Editing a nanobody against VPS28

The starting design is a 120-residue nanobody that sits against a mostly helical surface of its target, vacuolar protein sorting-associated protein 28 homolog (VPS28).

Starting nanobody: QVQLQESGGGLVQAGGSLRLSCAASGSIFFILRMGWYRQAPGKQRELVAHSYLYRPPIYADSVKGRFTISRDNAKNTVYLQMNSLKPEDTAVYYCNALFIDIGFRVNEYWGQGTQVTVSS

Target sequence: MNKFRFDCPAAMERIREGRPITIKDDKGNTSKCIADIVSLFITITDRLRLNMKSMDELQPDLKDLYDTMNRLTLLPHDFEGKLKIKEWLDTMSSMRASDELDESQVRQLIFDMESSYNAFNKILHNS

Co-folded model of the target and the binder:
């Protein structure tokens, strides 16, 4: 749908003004991947904290997060945060759409999402 | 600098409706999330609704079916349509926004709050 368009006019204007991007920009592809990754971390964590824990609510966003991370070349191939998300996707592959994570799984997934996001931020801002 | 300007609060009778608005202005690179929280006297601030760029909105259970969050991306403005208001909805309503700056750091901003009072 609109993954290749920013829905925020001010953000598009700043890009068009040629302002420096802290991460090297290769035709906007890197910047879009980073924005999508950050947005997915926030969205998934918000949903988990509101007890939205069924597979059809979680798996598509986790899959999108994993796939987007794989497209971001500045991430090491063995980035721990990505590998943790892959482990969750593997766990979910045996579950039905209506199945739910139990309470301990929800707590662990929140922890793993926060840990992965912190590690992601370190890579983005480590110079 | 980013500023959030809220409007639309006021006094309304139970069963009535109000529409809150929150416009974001200033040096915005990318809006990740906008939303509304509320705080009644003596209570903790609680989530009312979040609007996301690429995902469906989220609502607190207490407002589902009565409140609708929507967003005008051209105006960097979020709206909260509040229908079937109850006295329990009386609170100060705060706009909240998460922006990502050009360095890809997430920044959080809050409005000053707008009073909503629902009389019985």

All three binding loops take part. CDR1 lies over target Ala35, Val38 and Ser39 and reaches Asp46. CDR2 meets target Thr43, Asp46, Arg47, Asp61 and Asp64, while CDR3 rests on target Ser31, Ile34, Val38, Ile42 and His125. None of these nanobodies has been made or assayed; all structures and outcomes are computed. Every edit is on the binder, and each variant is built from and compared with the best design so far, called the reference.

Variant 1. Problem: Tyr52 in CDR2 lies against target Thr43 and hydrogen-bonds to Asp46, while Phe104 in CDR3 rests on target Ser31 and Ile34. What does Tyr52→Asn/Phe104→Tyr do? Solution: The variant ranks far worse and is dropped. It cannot be placed reliably on the target. Asparagine may be too short to stand in for the ring at 52, though the edits are not tested separately.

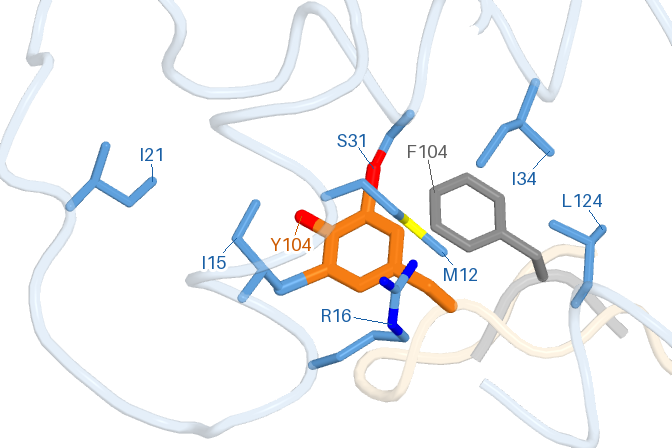
Phe104→Tyr, with the old side chain gray, the new one orange, and target residues including Ser31 and Ile34 blue. Throughout, dashed lines are the polar contacts of just the one model drawn; the text counts only contacts that most of the models share.

Variant 2. Problem: Arg33 in CDR1 forms a salt bridge with target Asp46, which the binder's His50 in CDR2 just grazes. How does Arg33→Leu/His50→Gly fare? Solution: It is predicted to impair binding severely, so the reference stays. No dependable pose emerges. Removing both polar side chains plausibly leaves the target's carboxylate poorly partnered.

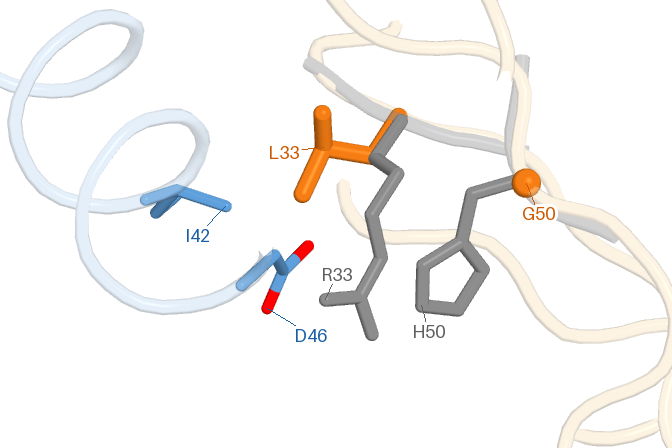
Arg33→Leu/His50→Gly laid onto the reference pose, with target Ile42 and Asp46.

Variant 3. Problem: In CDR2, Tyr52 bonds to target Asp46, Tyr54 brushes target Arg5, Phe6, Asp36 and Ser39, and the Pro56 backbone hydrogen-bonds to target Arg47. What follows from Tyr52→Val/Tyr54→Asp/Pro56→Ser? Solution: Predicted binding weakens greatly, and the edits are discarded. The pose is uncertain, but valine cannot supply tyrosine's hydrogen bond, aspartate may be repelled by target Asp36, and serine may loosen the loop.

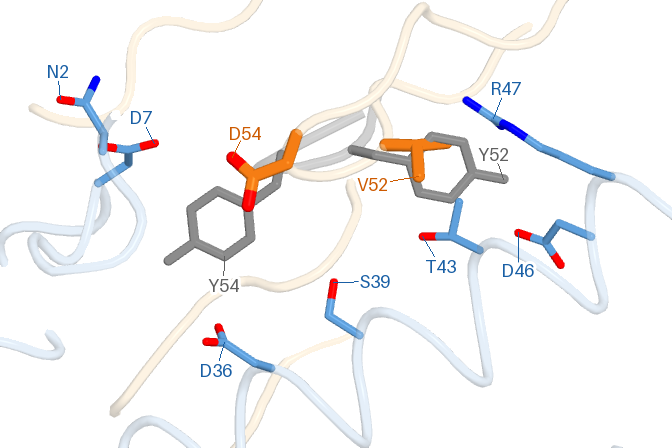
Tyr54→Asp and Tyr52→Val laid onto the reference pose, with target Asp36, Ser39, Thr43 and Asp46.

Variant 4. Problem: In CDR1, Phe30 covers target Ala35 and Arg33 pairs with target Asp46. Where does Phe30→Met/Arg33→Val rank? Solution: It ranks worse and is not kept. In a shifted pose, Met30 only skims target Ser31 and Ala35, and Val33 hardly reaches target Ser39. Some new packing appears elsewhere, but framework Leu47 leaves target Leu50. Losing both a ring and a long polar side chain probably unseats CDR1.

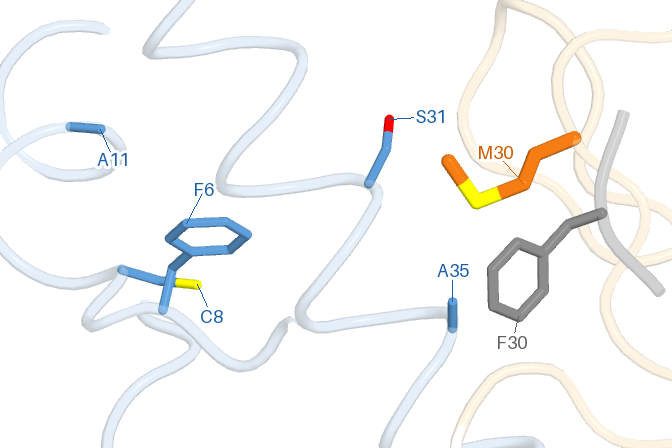
Phe30→Met, with target Ala11, Ser31 and Ala35.

Variant 5. Problem: Phe29 in CDR1 leans on target Ala11, and Ile102 in CDR3 has no lasting contact. What comes of Phe29→Ala/Ile102→Leu? Solution: The pair is predicted to weaken binding and is set aside. Neither new residue holds the target, the pose moves, and binder Ile58 loses target Met52. The missing ring is the likelier cause, since the other edit is conservative.

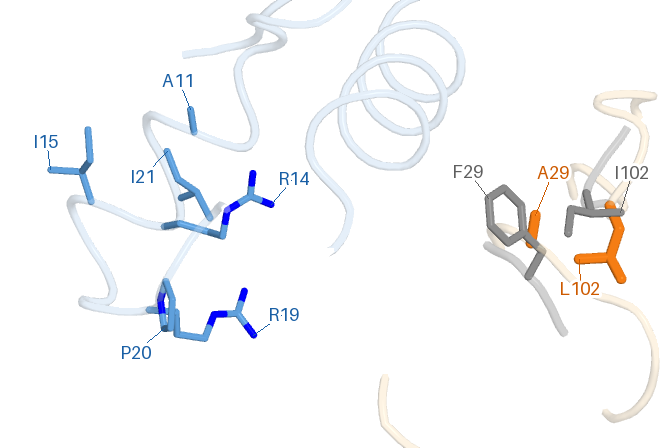
Phe29→Ala/Ile102→Leu, with target Ala11, Ile15 and Ile21.

Variant 6. Problem: Tyr52 engages target Thr43 and Asp46, Leu53 grazes target Asp7, and Tyr54 lightly meets target Asp36, among others. How does CDR2 take Tyr52→Leu/Leu53→Met/Tyr54→Asp? Solution: The variant ranks far worse, leaving the reference in place. No trustworthy pose is found. As in variant 3, losing Tyr52 and adding an acid at 54 are both suspects.

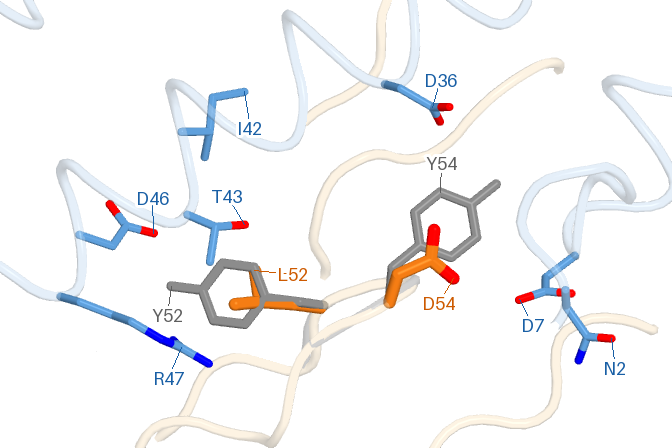
Tyr52→Leu and Tyr54→Asp laid onto the reference pose, with target Asp36, Thr43 and Asp46.

Variant 7. Problem: Arg33 bridges to target Asp46, Ile102 has no steady partner, and Gly103 in CDR3 skims target His125. What is the effect of Arg33→Gln/Ile102→Arg/Gly103→Asp? Solution: It ranks about the same, and the reference stands. The pose shifts, Gln33 only brushes target Asp46, and the CDR3 edits add no firm contact. The salt bridge thus seems dispensable here, perhaps because glutamine is still polar or because the other edits compensate.

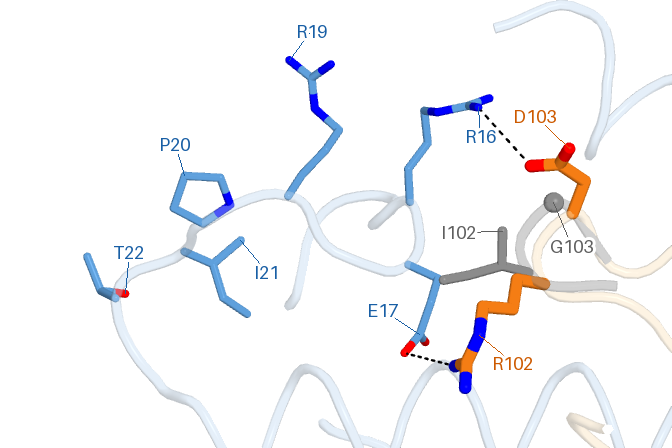
Gly103→Asp and Ile102→Arg, with target Arg16, Glu17 and Arg19.

Variant 8. Problem: Phe30 sits on target Ala35, Phe104 on target Ser31 and Ile34, and Arg105 of CDR3 on target His125. What happens with Phe30→Tyr/Phe104→Tyr/Arg105→His? Solution: It is predicted to improve binding and becomes the reference. The pose adjusts, all three positions keep their partners, and Tyr104 adds a hydrogen bond to target Ser31. Adding a hydroxyl while keeping the ring plausibly suits this partly polar patch, though no edit can be credited alone. Tyr104 is evidently tolerated, which points to Asn52 as the trouble in variant 1.

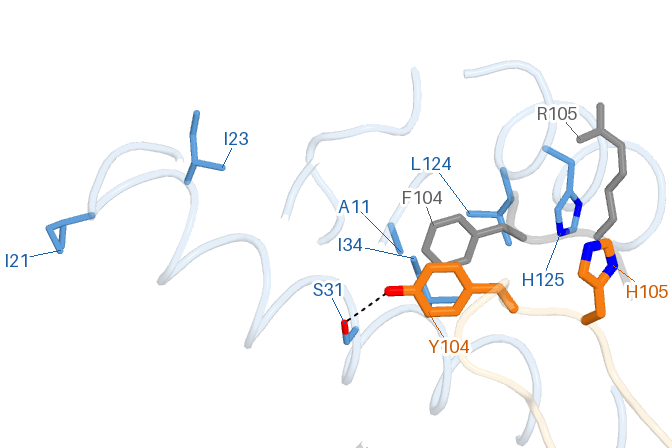
Phe104→Tyr and Arg105→His, with target Ser31, Ile34 and His125.

Variant 9. Problem: In CDR3, Ile100 touches target Val38, while Glu108 makes no steady contact. What does Ile100→Leu/Glu108→Asp bring? Solution: The variant ranks better, and both edits are carried forward. Leu100 now meets target Ala35, Asp108 stays free, and binder Tyr30 gains packing against target Ser31 and Lys32. Leucine branches farther from the backbone, which may let the loops settle more closely on the helix.

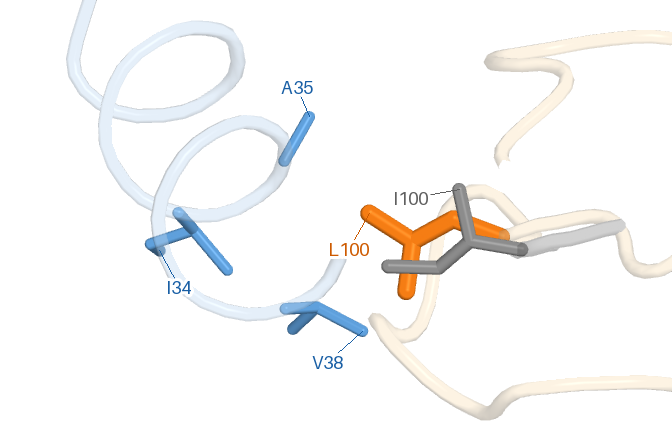
Ile100→Leu, with target Ile34, Ala35 and Val38.

Variant 10. Problem: Arg33 now lies along target Ile42 as well as pairing with Asp46, and the Gly103 backbone hydrogen-bonds to target His125. How does Arg33→Trp/Gly103→Asp compare? Solution: It ranks far worse and is rejected. The salt bridge and backbone bond vanish, and the shifted binder loses Tyr30's packing on target Ser31 and Lys32. Trp33 scarcely meets target Ile42. Since Asp103 is tolerated in variant 7, bulky tryptophan is the stronger suspect, although the reference has changed since then.

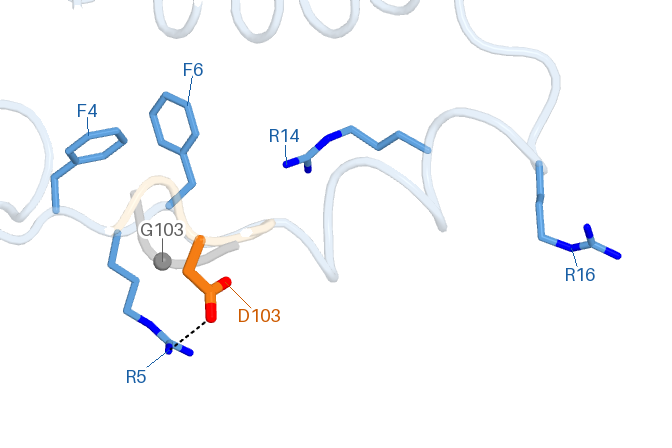
Gly103→Asp, with target Phe4, Arg5, Arg14 and Arg16.

Variant 11. Problem: Arg33 contacts target Ile42 and Asp46, and Ile58 in CDR2 nestles among target Asp46, Arg47, Leu50 and Met52. What about Arg33→Tyr/Ile58→Tyr? Solution: This is predicted to impair binding, so neither edit stays. Tyr33 keeps only target Ile42, and Tyr58 only target Leu50. The pose moves, and CDR3 picks up contacts with target Cys8 and Ile42. The new rings probably fit poorly around the target's Asp46.

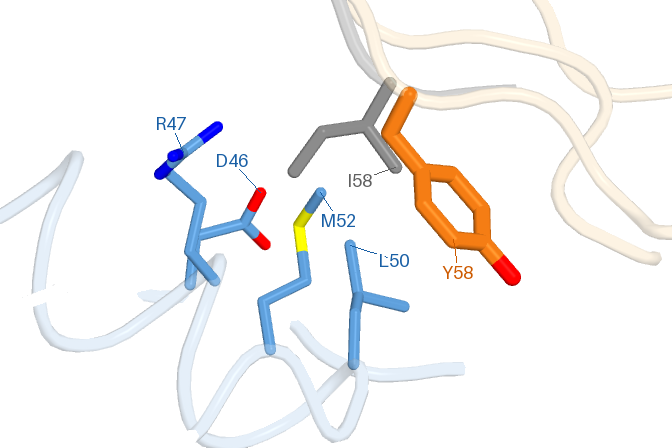
Ile58→Tyr, with target Asp46, Arg47, Leu50 and Met52.

Variant 12. Problem: Tyr54 now hydrogen-bonds to target Lys32, and Ile58 touches target Asp46, Arg47, Leu50 and Met52. Where does Tyr54→Gly/Ile58→Thr lead? Solution: It is predicted to strengthen binding and takes over as the reference. Gly54 has no steady contact, and Thr58 keeps target Arg47 and Met52. Binder Tyr30 replaces Tyr104 in bonding to target Ser31, Leu32 gains target Ala35, and Leu53 gains target Ser39. Binder Arg55 also no longer crowds target Arg47. Smaller side chains may let CDR2 relax and relieve that repulsion between positive charges.

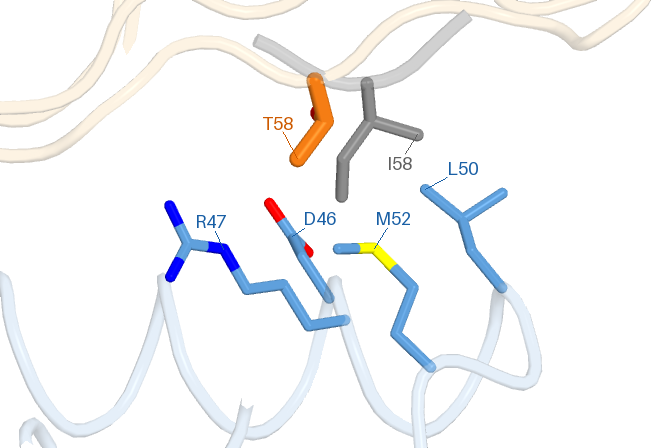
Ile58→Thr, with target Asp46, Arg47, Leu50 and Met52.

Variant 13. Problem: Arg55 in CDR2 crosses target Leu40 and Thr43 to form salt bridges with Asp61 and Asp64. Tyr104 covers target Ser31 and Ile34, its backbone bonded to target His125. What does Arg55→Tyr/Tyr104→His do? Solution: It ranks worse and is dropped. Tyr55 still packs there but cannot form salt bridges, and in the shifted pose binder Phe29, Tyr30 and His104 lose packing on target Ser31. The acidic patch likely prefers a positive partner, though the smaller ring at 104 may contribute.

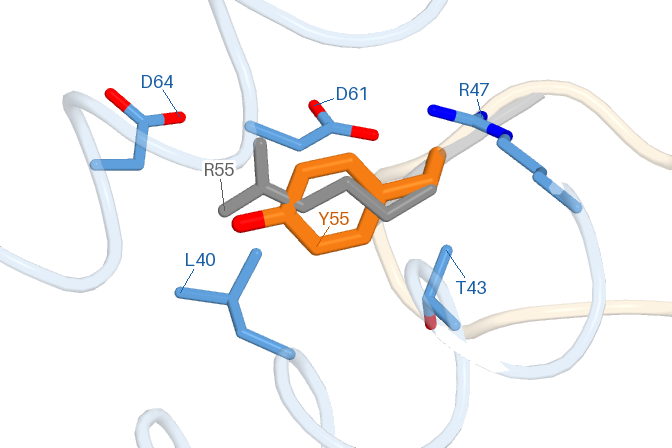
Arg55→Tyr, with target Leu40, Thr43, Asp61 and Asp64.

Variant 14. Problem: Tyr30 spans target Ser31, Lys32 and Ala35, hydrogen-bonding to the serine and to the lysine's backbone. Thr58 touches target Arg47 and Met52. How does Tyr30→Arg/Thr58→Ile fare? Solution: Predicted binding weakens, and the reference holds. Arg30 keeps the serine bond but loses target Lys32. Ile58 trades target Arg47 for Leu50, and the backbone bond from binder Pro56 to that arginine disappears. Either loss could explain the result.

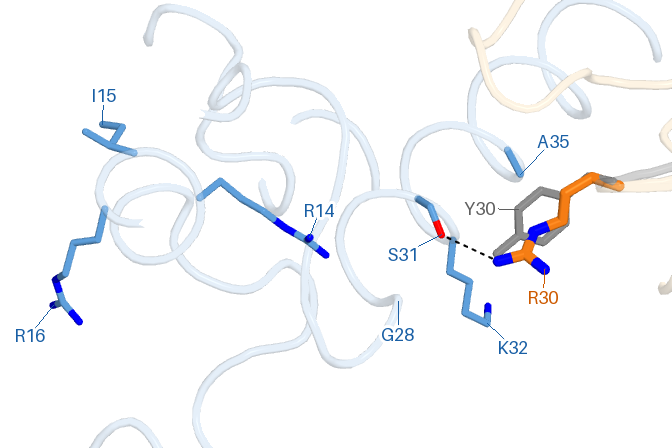
Tyr30→Arg, with target Ser31, Lys32 and Ala35.

Variant 15. Problem: Tyr30 holds target Ser31, Lys32 and Ala35, and Tyr52 holds target Thr43 and Asp46. What results from Tyr30→His/Tyr52→Leu? Solution: The variant ranks worse and is not adopted. His30 still bonds to target Ser31 but misses Lys32, while Leu52 merely grazes target Thr43 and Arg47. Both replacements seem to lack tyrosine's reach, and leucine has no hydroxyl to offer target Asp46.

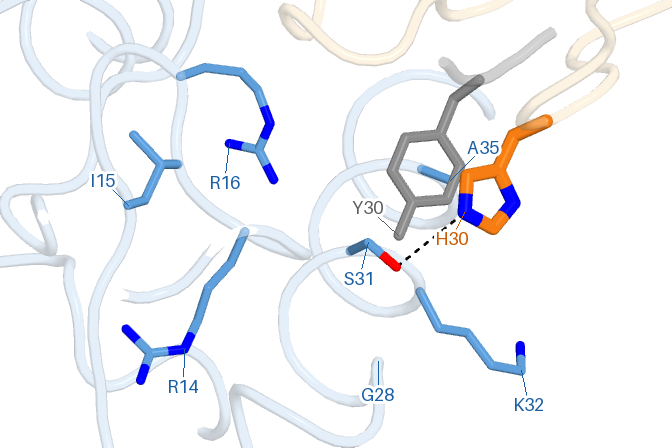
Tyr30→His, with target Ser31, Lys32 and Ala35.

Variant 16. Problem: Leu32 in CDR1 sits among target Ala35, Val38, Ser39 and Ile42, and Tyr104 rests on target Ser31 and Ile34. What follows from Leu32→Gln/Tyr104→Arg? Solution: The edits are predicted to impair binding and are left behind. Gln32 bonds to the backbone of target Ser39 but loses Ala35, and Arg104 exchanges target Ser31 for Leu124. Binder Tyr30 loses its hydrogen bonds. An amide on a largely nonpolar patch may cost more than its new bond returns.

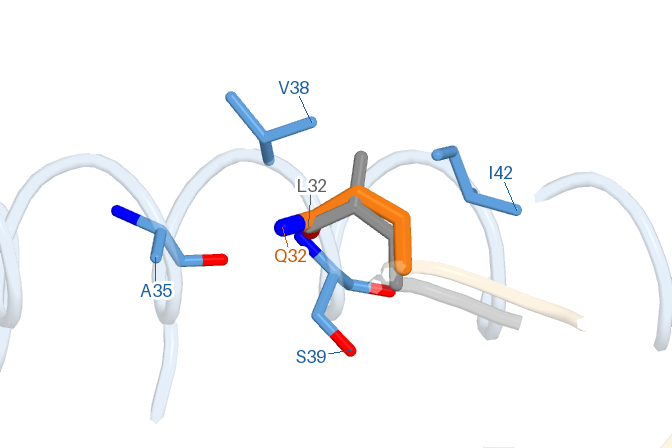
Leu32→Gln, with target Ala35, Val38, Ser39 and Ile42.

Variant 17. Problem: Ile28 in CDR1 has no stable contact, while Tyr52 lies on target Thr43 and hydrogen-bonds to Asp46. Where does Ile28→Thr/Tyr52→Phe rank? Solution: It ranks worse, so the reference is unchanged. Thr28 remains free, and Phe52 preserves the packing without the hydrogen bond. This suggests that the hydroxyl itself matters, although an indirect effect of Thr28 is possible, since CDR1 contacts also slip.

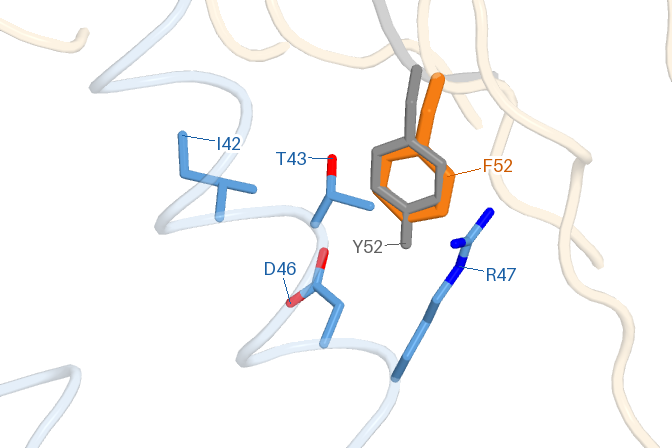
Tyr52→Phe, with target Thr43 and Asp46.

Variant 18. Problem: Ile28 has no steady partner, and His105 lies against target His125. What comes of Ile28→Asn/His105→Leu? Solution: It is predicted to weaken binding and is discarded. Asn28 stays free and Leu105 keeps target His125, but the pose shifts and binder Phe29 and Tyr30 lose target Ser31. The edited residues' own contacts do not explain this; Ile28 may help shape CDR1.

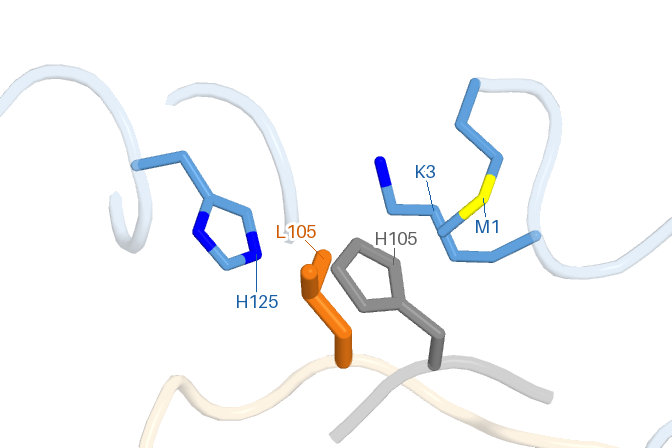
His105→Leu, with target Met1, Lys3 and His125.

The best design overall is variant 12, which ranks far better than the start and has a confidently modelled interface. It carries Phe30→Tyr/Tyr54→Gly/Ile58→Thr/Ile100→Leu/Phe104→Tyr/Arg105→His/Glu108→Asp.

Final sequence: QVQLQESGGGLVQAGGSLRLSCAASGSIFYILRMGWYRQAPGKQRELVAHSYLGRPPTYADSVKGRFTISRDNAKNTVYLQMNSLKPEDTAVYYCNALFLDIGYHVNDYWGQGTQVTVSS

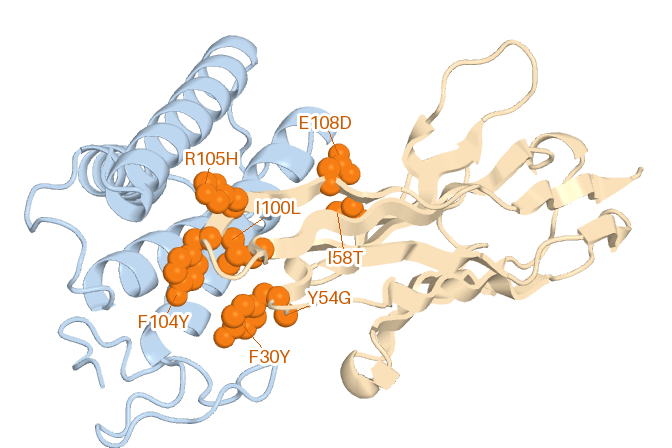
The final complex, with the target pale blue, the binder pale orange and side chains that differ from the start as orange spheres.

Against this target, the predictions favor a nonpolar center flanked by well-matched polar groups. Binder Leu32, Leu98 and Leu100 cover the target's stripe of Ala35, Val38 and Ile42. On one side, tyrosines at binder positions 30 and 104 suit the surface around target Ser31, while Gly103, Tyr104 and His105 hold target His125. On the other, binder Tyr52, His50 and Arg33 surround target Asp46, and a positive side chain at binder position 55 matches target Asp61 and Asp64. Small residues at binder positions 54 and 58 are favored as a pair.

The predictions argue against replacing binder Tyr52, even with phenylalanine, against nonpolar or aromatic residues at 33, and against removing the charge at 55. Polar residues at 28 or 32 and loss of the ring at 29 also appear only in variants that rank worse. Because every variant combines edits, each single-position preference remains an inference.